Target, a NUDIX hydrolase from Gammaproteobacteria (possibly a single domain of it): MKNLSMAVVVKQGKVLVQNRYRRGKGMVFEFPGGSVDSGESGEQAAIRELWEETGLNGLKVLGNHTAKNSYGGEISSYGGEISYVV

Starting binder, a 121-residue nanobody: QVQLVESGGGLVQAGGSLRLSCAASGYTDGIRVMGWFRQAPGKEREGVAAMLIRFGRPLYADSVKGRFTISRDKGKNTVYLQMDSLKPEDTATYYCAAFVLVEYRGVELHWGQGTQVTVSS

Structure prediction before any mutation:
Amino acid sequence: MKNLSMAVVVKQGKVLVQNRYRRGKGMVFEFPGGSVDSGESGEQAAIRELWEETGLNGLKVLGNHTAKNSYGGEISSYGGEISYVV
Amino acid sequence: QVQLVESGGGLVQAGGSLRLSCAASGYTDGIRVMGWFRQAPGKEREGVAAMLIRFGRPLYADSVKGRFTISRDKGKNTVYLQMDSLKPEDTATYYCAAFVLVEYRGVELHWGQGTQVTVSS
């Protein structure tokens, strides 16, 4: 059983997606994210994965959604906005 | 499996208003964001406004903030773009988009057919 978490990031009306290569599929679009590690929440995982994959931090989480994934666990999305120093 | 149907474009004089609609149908449970993008001839498509569907939070590009309002129908997957104080610079084809979560964290991006907005001086 494996829980997944992802970040849905909006800035200036644009939505952040990653164009990633996956063997057998070629280039696909994905939200930043990954597995929830032991001892972290889904939100913490989304923020960590966003930073690891894109270098972005400062996500202000404004909402979330959870569904079942194909591995018997949950997949959660954490939507929000990034606001850098003004 | 998500279909987007746009309406509401047209010709309007500067200072005028238009309201765009986008109705989503089909398998809509995966929608995380619905938004509006626009593209003028010779320019790249740019974001205008987005709605975080799960709790109705609107977000805007700076260029339209205070003039445009994105909203949604409660209980439906229809979003609207109210465009007030229109300027000739707002002339573009406006596209509705849906960002749909699929397998794992995969994203399907669905576009409407586009609706023309022309603002005359």

The site is built mostly from target strands. Initially, the binder's CDR2 lies over Val10 and the Leu62–His65 stretch, while CDR1 touches Val15 and Phe31. CDR3 pairs with the backbone at Phe29 and Phe31 and reaches the acidic Glu30 and Glu53. Numbering is sequential along each chain and follows no antibody scheme.

All structures and binding changes are computed, not measured. Each candidate is compared with the baseline, the best design up to that point.

## Candidate 1

The model estimates that leucine 52 to glycine with tyrosine 104 to histidine diminishes binding. In the baseline, Leu52 packs against target Leu62 and Gly79, while Tyr104 touches Leu4 and hydrogen-bonds to Tyr71. Both replacements are smaller, but the variant cannot be placed reliably, so their effects remain unresolved.

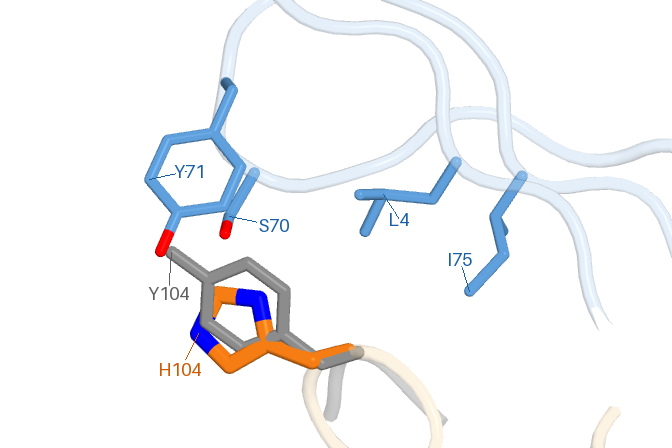
Tyrosine 104 to histidine near target Leu4 and Tyr71, with the old side chain gray, the new one orange and target residues blue. Here and below, any dashes link polar atoms that lie close in one sampled model; the discussion ignores those that don't recur across predictions.

## Candidate 2

Introduced together, valine 33 to tyrosine and leucine 52 to glycine compromise the predicted affinity. No dependable complex emerges. Tyrosine may crowd the spot where Val33 meets target Val15, and glycine again removes a hydrophobic side chain from CDR2.

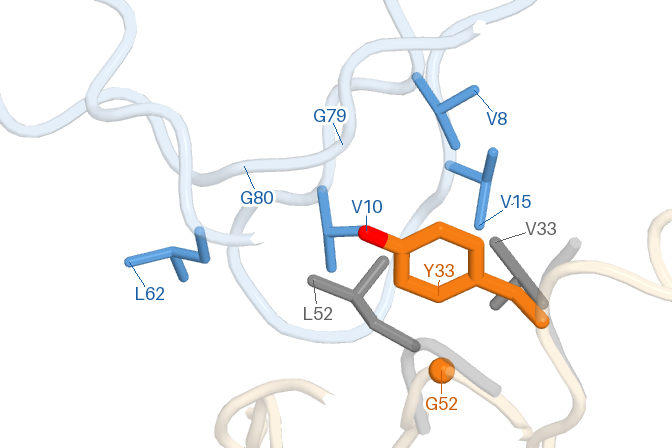
Valine 33 to tyrosine and leucine 52 to glycine, overlaid on the baseline pose near target Val15, Leu62 and Gly79.

## Candidate 3

Versus the baseline, the arginine 54 to valine variant is predicted to bind about equally well. Both side chains rest against target His65, suggesting that this CDR2 contact needs neither length nor charge. The mutation is not kept.

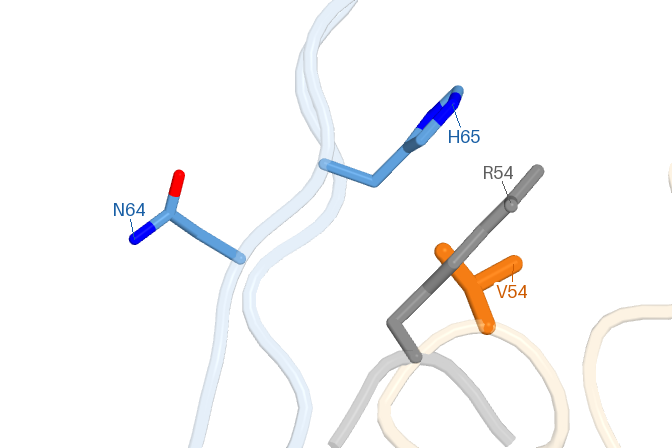
Arginine 54 to valine beside target Asn64 and His65.

## Candidate 4

For valine 33 to isoleucine with arginine 57 to serine, the predicted outcome is a loss of affinity. Isoleucine adds bulk at the contact with target Val15, and serine may be too short to replace Arg57 against target Leu62. With the binding mode uncertain, either could be responsible.

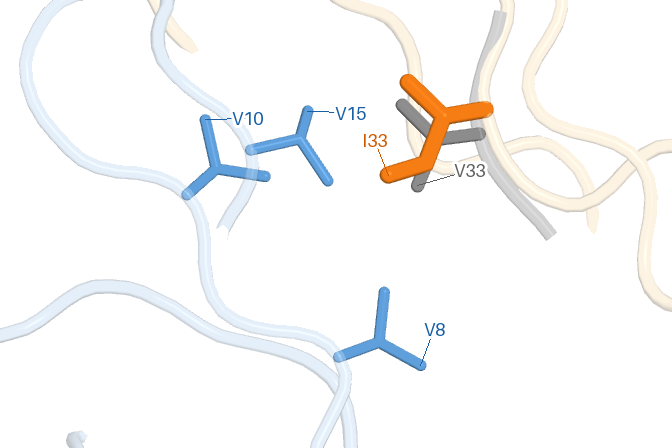
Valine 33 to isoleucine near target Val8, Val10 and Val15.

## Candidate 5

The model estimates that phenylalanine 99 to alanine with valine 107 to leucine weakens binding. Baseline Phe99 covers target Val15 and Val17, and Val107 lies along the Phe29–Phe31 segment. Shrinking one residue while reshaping the other could disturb this CDR3 patch, although no trustworthy structure confirms it.

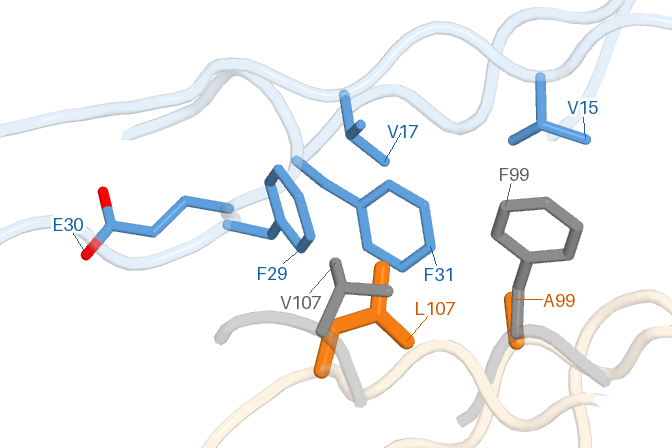
Phenylalanine 99 to alanine and valine 107 to leucine, overlaid on the baseline pose near target Val15, Val17 and Phe29.

## Candidate 6

Together, arginine 32 to serine and leucine 59 to methionine conserve the predicted affinity. Ser32 still touches target Phe31. Met59 keeps Val10 and trades Glu81 for Leu62 and Gly80, while binder Val33 loses Val15 and the framework loosens at Gln12. Gains and losses may cancel, and the baseline stands.

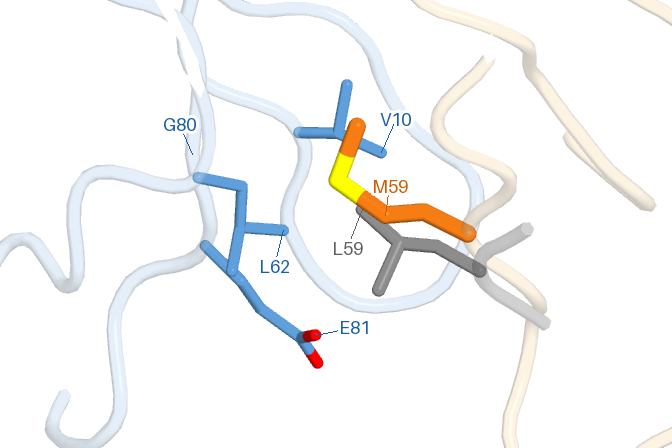
Leucine 59 to methionine among target Val10, Leu62, Gly80 and Glu81.

## Candidate 7

The phenylalanine 55 to tryptophan variant is predicted to match the baseline. Phe55 touches only target Gly63, whereas the larger indole also reaches Asn64, His65, Ser77 and Gly79, and Trp55 hydrogen-bonds to the backbone of Gly63 and Asn64. The wider footprint brings no evident benefit, and the mutation is set aside.

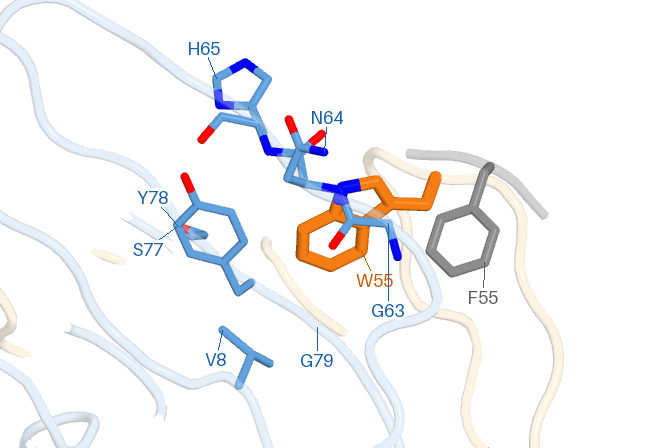
Phenylalanine 55 to tryptophan near target Gly63, Asn64, His65, Ser77 and Gly79.

## Candidate 8

For phenylalanine 99 to histidine, the predicted outcome is a large gain of affinity. The smaller, more polar ring keeps target Val15 and gives up Val17. These contacts do not explain the gain, though histidine may fit more comfortably at the base of CDR3. His99 enters the baseline.

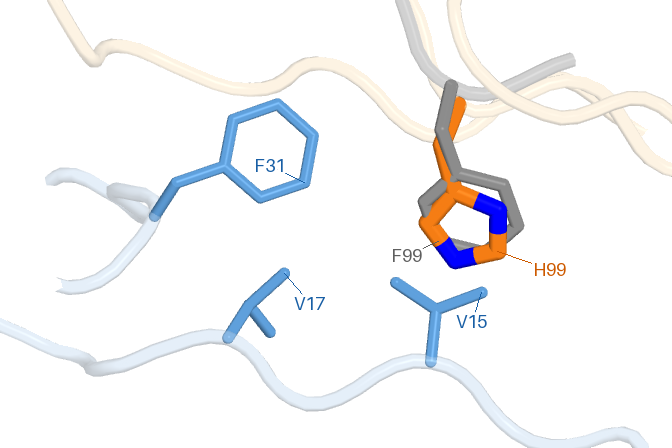
Phenylalanine 99 to histidine beside target Val15, Val17 and Phe31.

## Candidate 9

The model estimates that arginine 32 to lysine with tyrosine 104 to methionine leaves binding about unchanged. Lys32 retains target Phe31 and adds hydrogen bonds to His65 and Ser77, while Met104 packs against Leu4 and Tyr71 as tyrosine does. Contacts lost at binder Ala50, Phe55 and Arg105 may offset the additions. Neither mutation is kept.

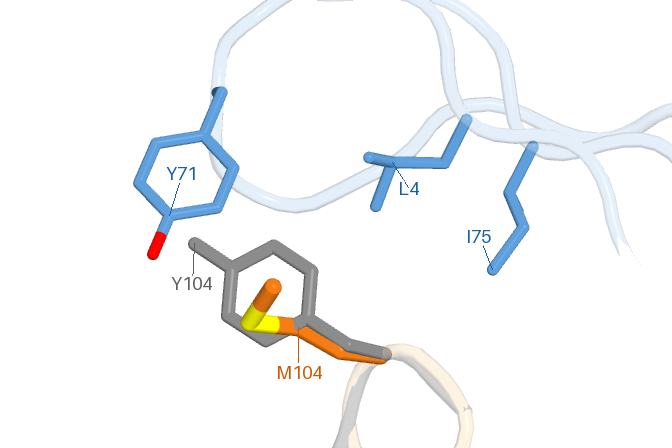
Tyrosine 104 to methionine near target Leu4, Tyr71 and Ile75.

## Candidate 10

Introduced alone, arginine 105 to lysine compromises the predicted affinity. Arg105 forms salt bridges with target Glu30 and Glu53. Lysine keeps the Glu53 bridge and the backbone pairing with Phe31, but loses the Glu30 bridge, another hydrogen bond to Phe31, and packing against Met6 and Pro32. Arginine's broad guanidinium group probably serves more partners at once, outweighing repulsion from target Arg20 and Arg22.

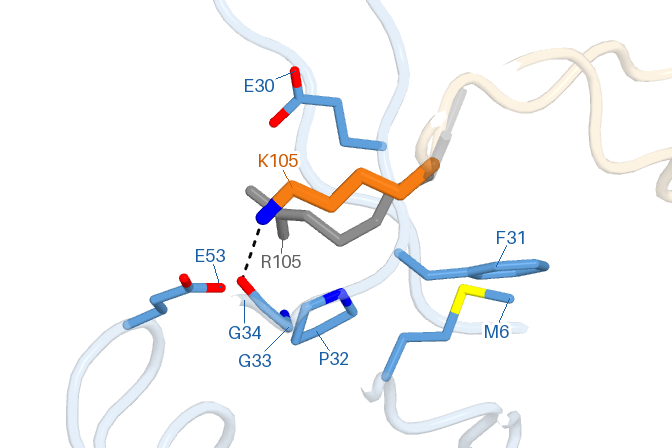
Arginine 105 to lysine among target Glu30, Phe31, Gly33 and Glu53.

## Candidate 11

The variant combining leucine 52 to glycine and arginine 57 to histidine is predicted to be much the weaker binder. Baseline Leu52 contacts target Gly79, and Arg57 packs against Leu62 and hydrogen-bonds to its backbone. As with the earlier Gly52 variants, no reliable complex forms in the model, which casts suspicion on glycine without isolating it.

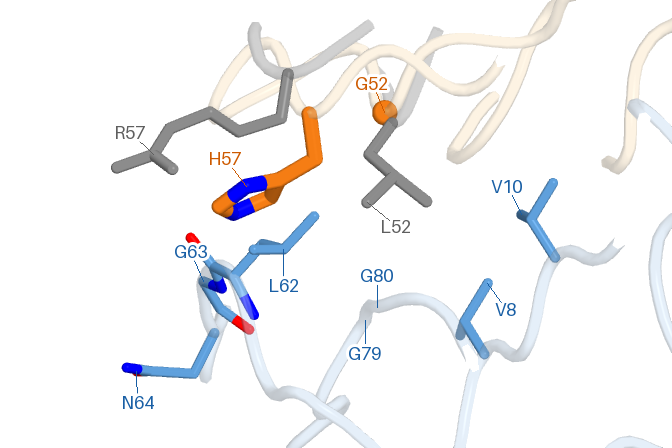
Leucine 52 to glycine and arginine 57 to histidine, overlaid on the baseline pose near target Leu62 and Gly79.

## Candidate 12

For alanine 50 to serine with leucine 59 to arginine, the predicted outcome is a large loss of affinity. Both original residues pack against target Val10, and Leu59 also meets Leu62 and Glu81. The variant's placement is uncertain, but polar groups plausibly suit this largely hydrophobic patch poorly, even with a glutamate nearby.

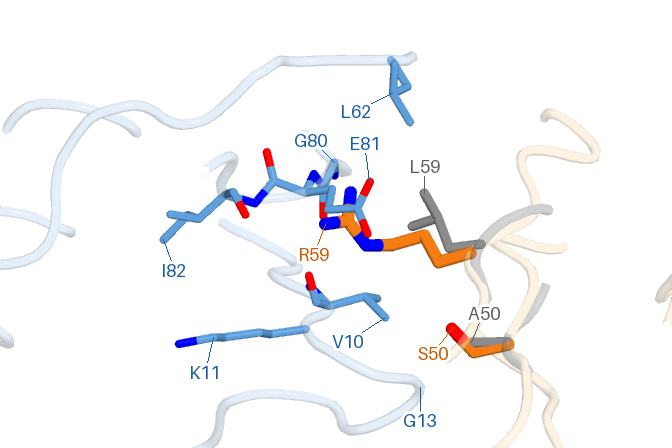
Alanine 50 to serine and leucine 59 to arginine, overlaid on the baseline pose near target Val10, Leu62 and Glu81.

## Candidate 13

The model estimates that alanine 50 to tyrosine with tyrosine 104 to phenylalanine sharply diminishes binding, and it finds no convincing arrangement. Phe104 preserves the ring that contacts target Leu4 and Tyr71. Crowding by Tyr50 against target Val10 therefore seems the likelier cause, though it is not tested separately.

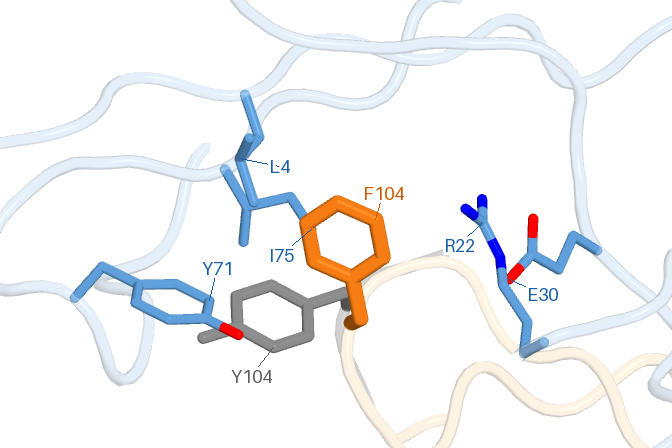
Tyrosine 104 to phenylalanine near target Leu4, Tyr71 and Ile75.

## Candidate 14

Introduced together, leucine 59 to threonine and valine 107 to threonine severely compromise the predicted affinity. Each puts a hydroxyl into a nonpolar contact, at target Val10 and Leu62 for position 59 and at Val17 and Phe31 for position 107. Burying those groups could be costly, but the complex is too uncertain to tell.

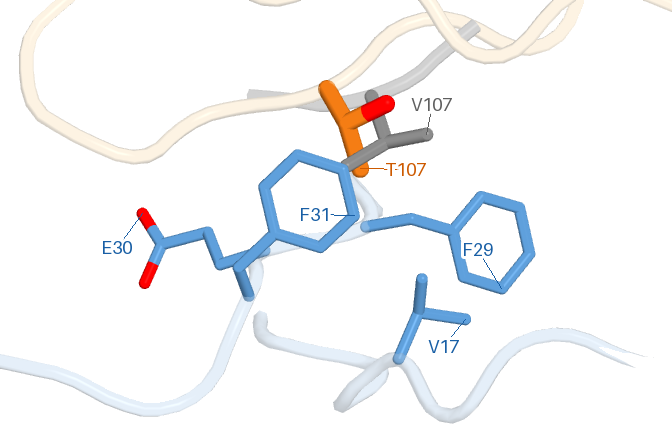
Valine 107 to threonine beside target Val17, Phe29 and Phe31.

## Candidate 15

The variant combining arginine 32 to glutamine and glycine 106 to arginine is predicted to be much the stronger binder. Gln32 keeps target Phe31. Gly106 only grazes Phe29 and Glu30, whereas Arg106 packs against Val28, despite the like charge of Lys25 nearby. Binder Tyr104 leaves Tyr71 and gains Ser5 and Met6, including a hydrogen bond to the Ser5 backbone. A better-seated CDR3 may explain the result, but neither mutation can take sole credit. Both enter the baseline.

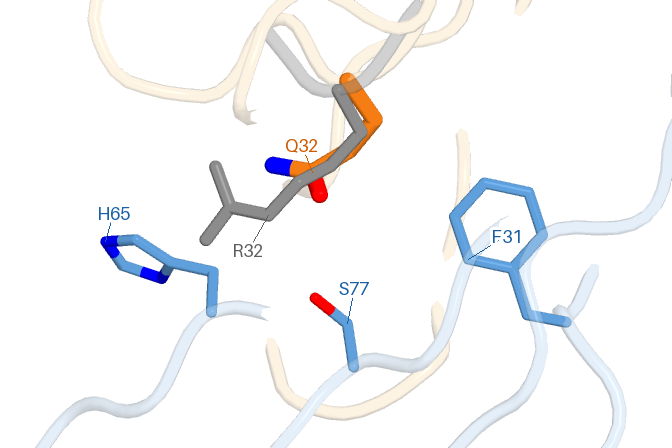
Arginine 32 to glutamine near target Phe31, His65 and Ser77.

## Candidate 16

For tyrosine 104 to arginine, the predicted outcome is a loss of affinity. Tyr104 now packs against target Leu4, Ser5, Met6 and Ile75 and hydrogen-bonds to the backbone of Ser5 and Gly34. Arg104 exchanges all this for Tyr71, and neighboring Arg105 loses its salt bridge to Glu53. Given the earlier tolerance of methionine, the position appears to prefer an uncharged side chain that packs well.

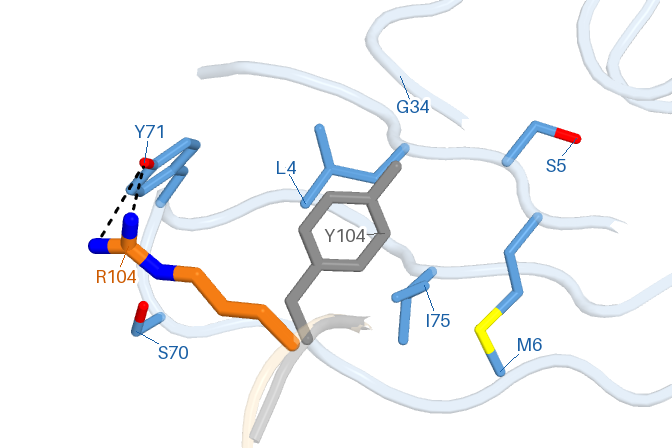
Tyrosine 104 to arginine near target Leu4, Ser5, Met6, Gly34 and Tyr71.

## Candidate 17

The model estimates that valine 33 to isoleucine with valine 107 to threonine greatly diminishes binding. Ile33 adds target Val8 to its Val15 contact. Thr107 keeps the backbone pairing with Phe29 and contact with Phe31, but loses Val17 and Glu30. Each mutation also appears in an earlier unfavorable pair, so extra bulk at 33 and polarity at 107 both remain suspect.

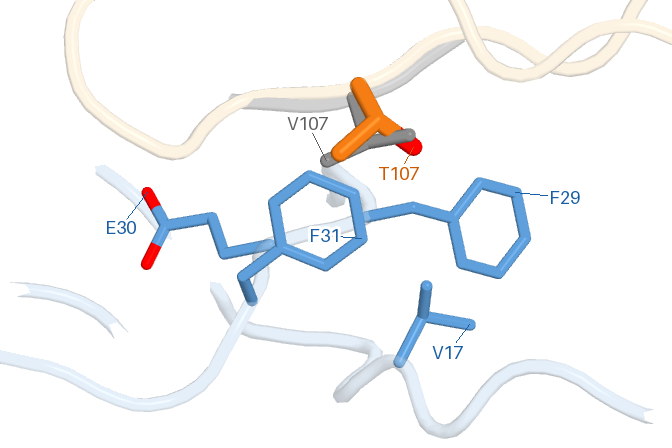
Valine 107 to threonine beside target Val17, Phe29, Glu30 and Phe31.

## Candidate 18

Together, phenylalanine 55 to tryptophan and arginine 57 to isoleucine improve the predicted affinity. Trp55 keeps target Gly63, Asn64 and Gly79, releases His65 and hydrogen-bonds to the Asn64 backbone. Ile57 gives up arginine's hydrogen bond but still packs against Leu62, a natural partner for an aliphatic side chain. Binder Arg54 gains a hydrogen bond to His65. Trp55 alone makes little difference on an earlier baseline, so the gain may come from Ile57 or from the combination. Both are carried forward.

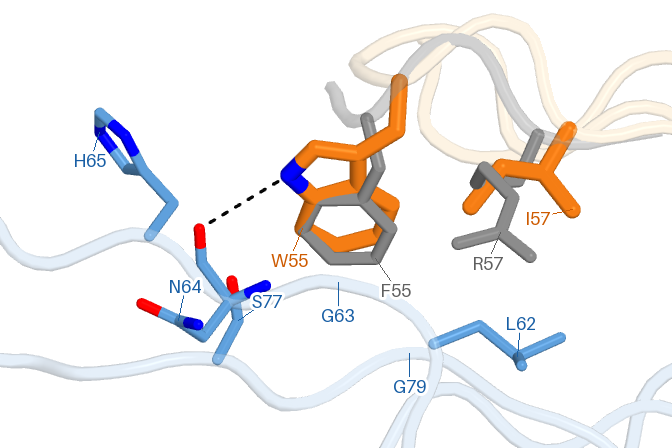
Phenylalanine 55 to tryptophan and arginine 57 to isoleucine along target Leu62, Gly63, Asn64 and His65.

## Candidate 19

Versus the baseline, the valine 107 to isoleucine variant is predicted to bind about equally well. Ile107 loses target Glu30 but keeps Val17, Phe29, Phe31 and the backbone pairing. Either branched, nonpolar residue seems to fit, and valine stays.

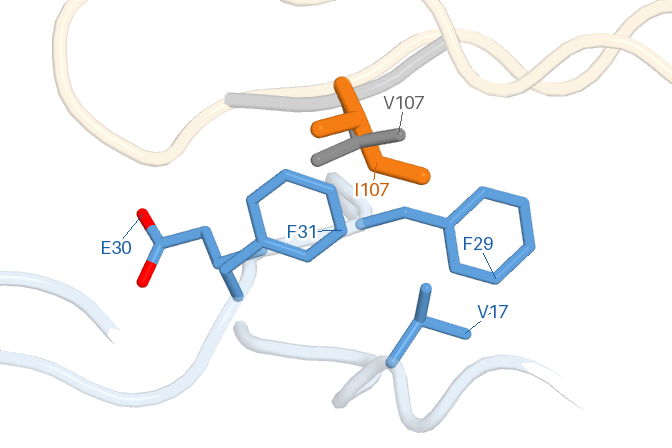
Valine 107 to isoleucine beside target Val17, Phe29, Glu30 and Phe31.

## Final design and target preferences

The best design is candidate 18: QVQLVESGGGLVQAGGSLRLSCAASGYTDGIQVMGWFRQAPGKEREGVAAMLIRWGIPLYADSVKGRFTISRDKGKNTVYLQMDSLKPEDTATYYCAAHVLVEYRRVELHWGQGTQVTVSS

It carries Gln32, Trp55, Ile57, His99 and Arg106. Its interface is modelled with confidence, and it is predicted to bind far better than the starting nanobody.

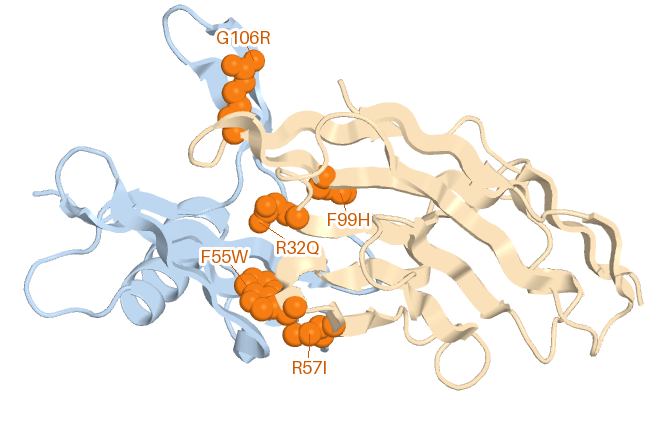
The final complex, with the target pale blue, the binder pale orange and side chains that differ from the start as orange spheres.

The predictions favor a CDR3 paired with the target backbone at Phe29 and Phe31. Within it, they favor histidine at 99 beside Val15, tyrosine at 104 against Leu4–Met6, arginine at 105 bridging Glu30 and Glu53, and valine or isoleucine at 107 against Val17. Arg106 on target Val28 is favored in combination with Gln32.

In CDR2, the predictions favor nonpolar coverage of target Val10, Leu62 and Gly79: a small alanine at 50, leucines at 52 and 59, and Ile57 together with Trp55. Positions 32 and 54 appear more permissive.

Lysine at 105 and arginine at 104 each lower the predicted affinity alone. On the weaker evidence of paired mutations, the predictions also argue against glycine at 52, extra bulk at 33 or 50, and polar side chains at 50, 59 or 107.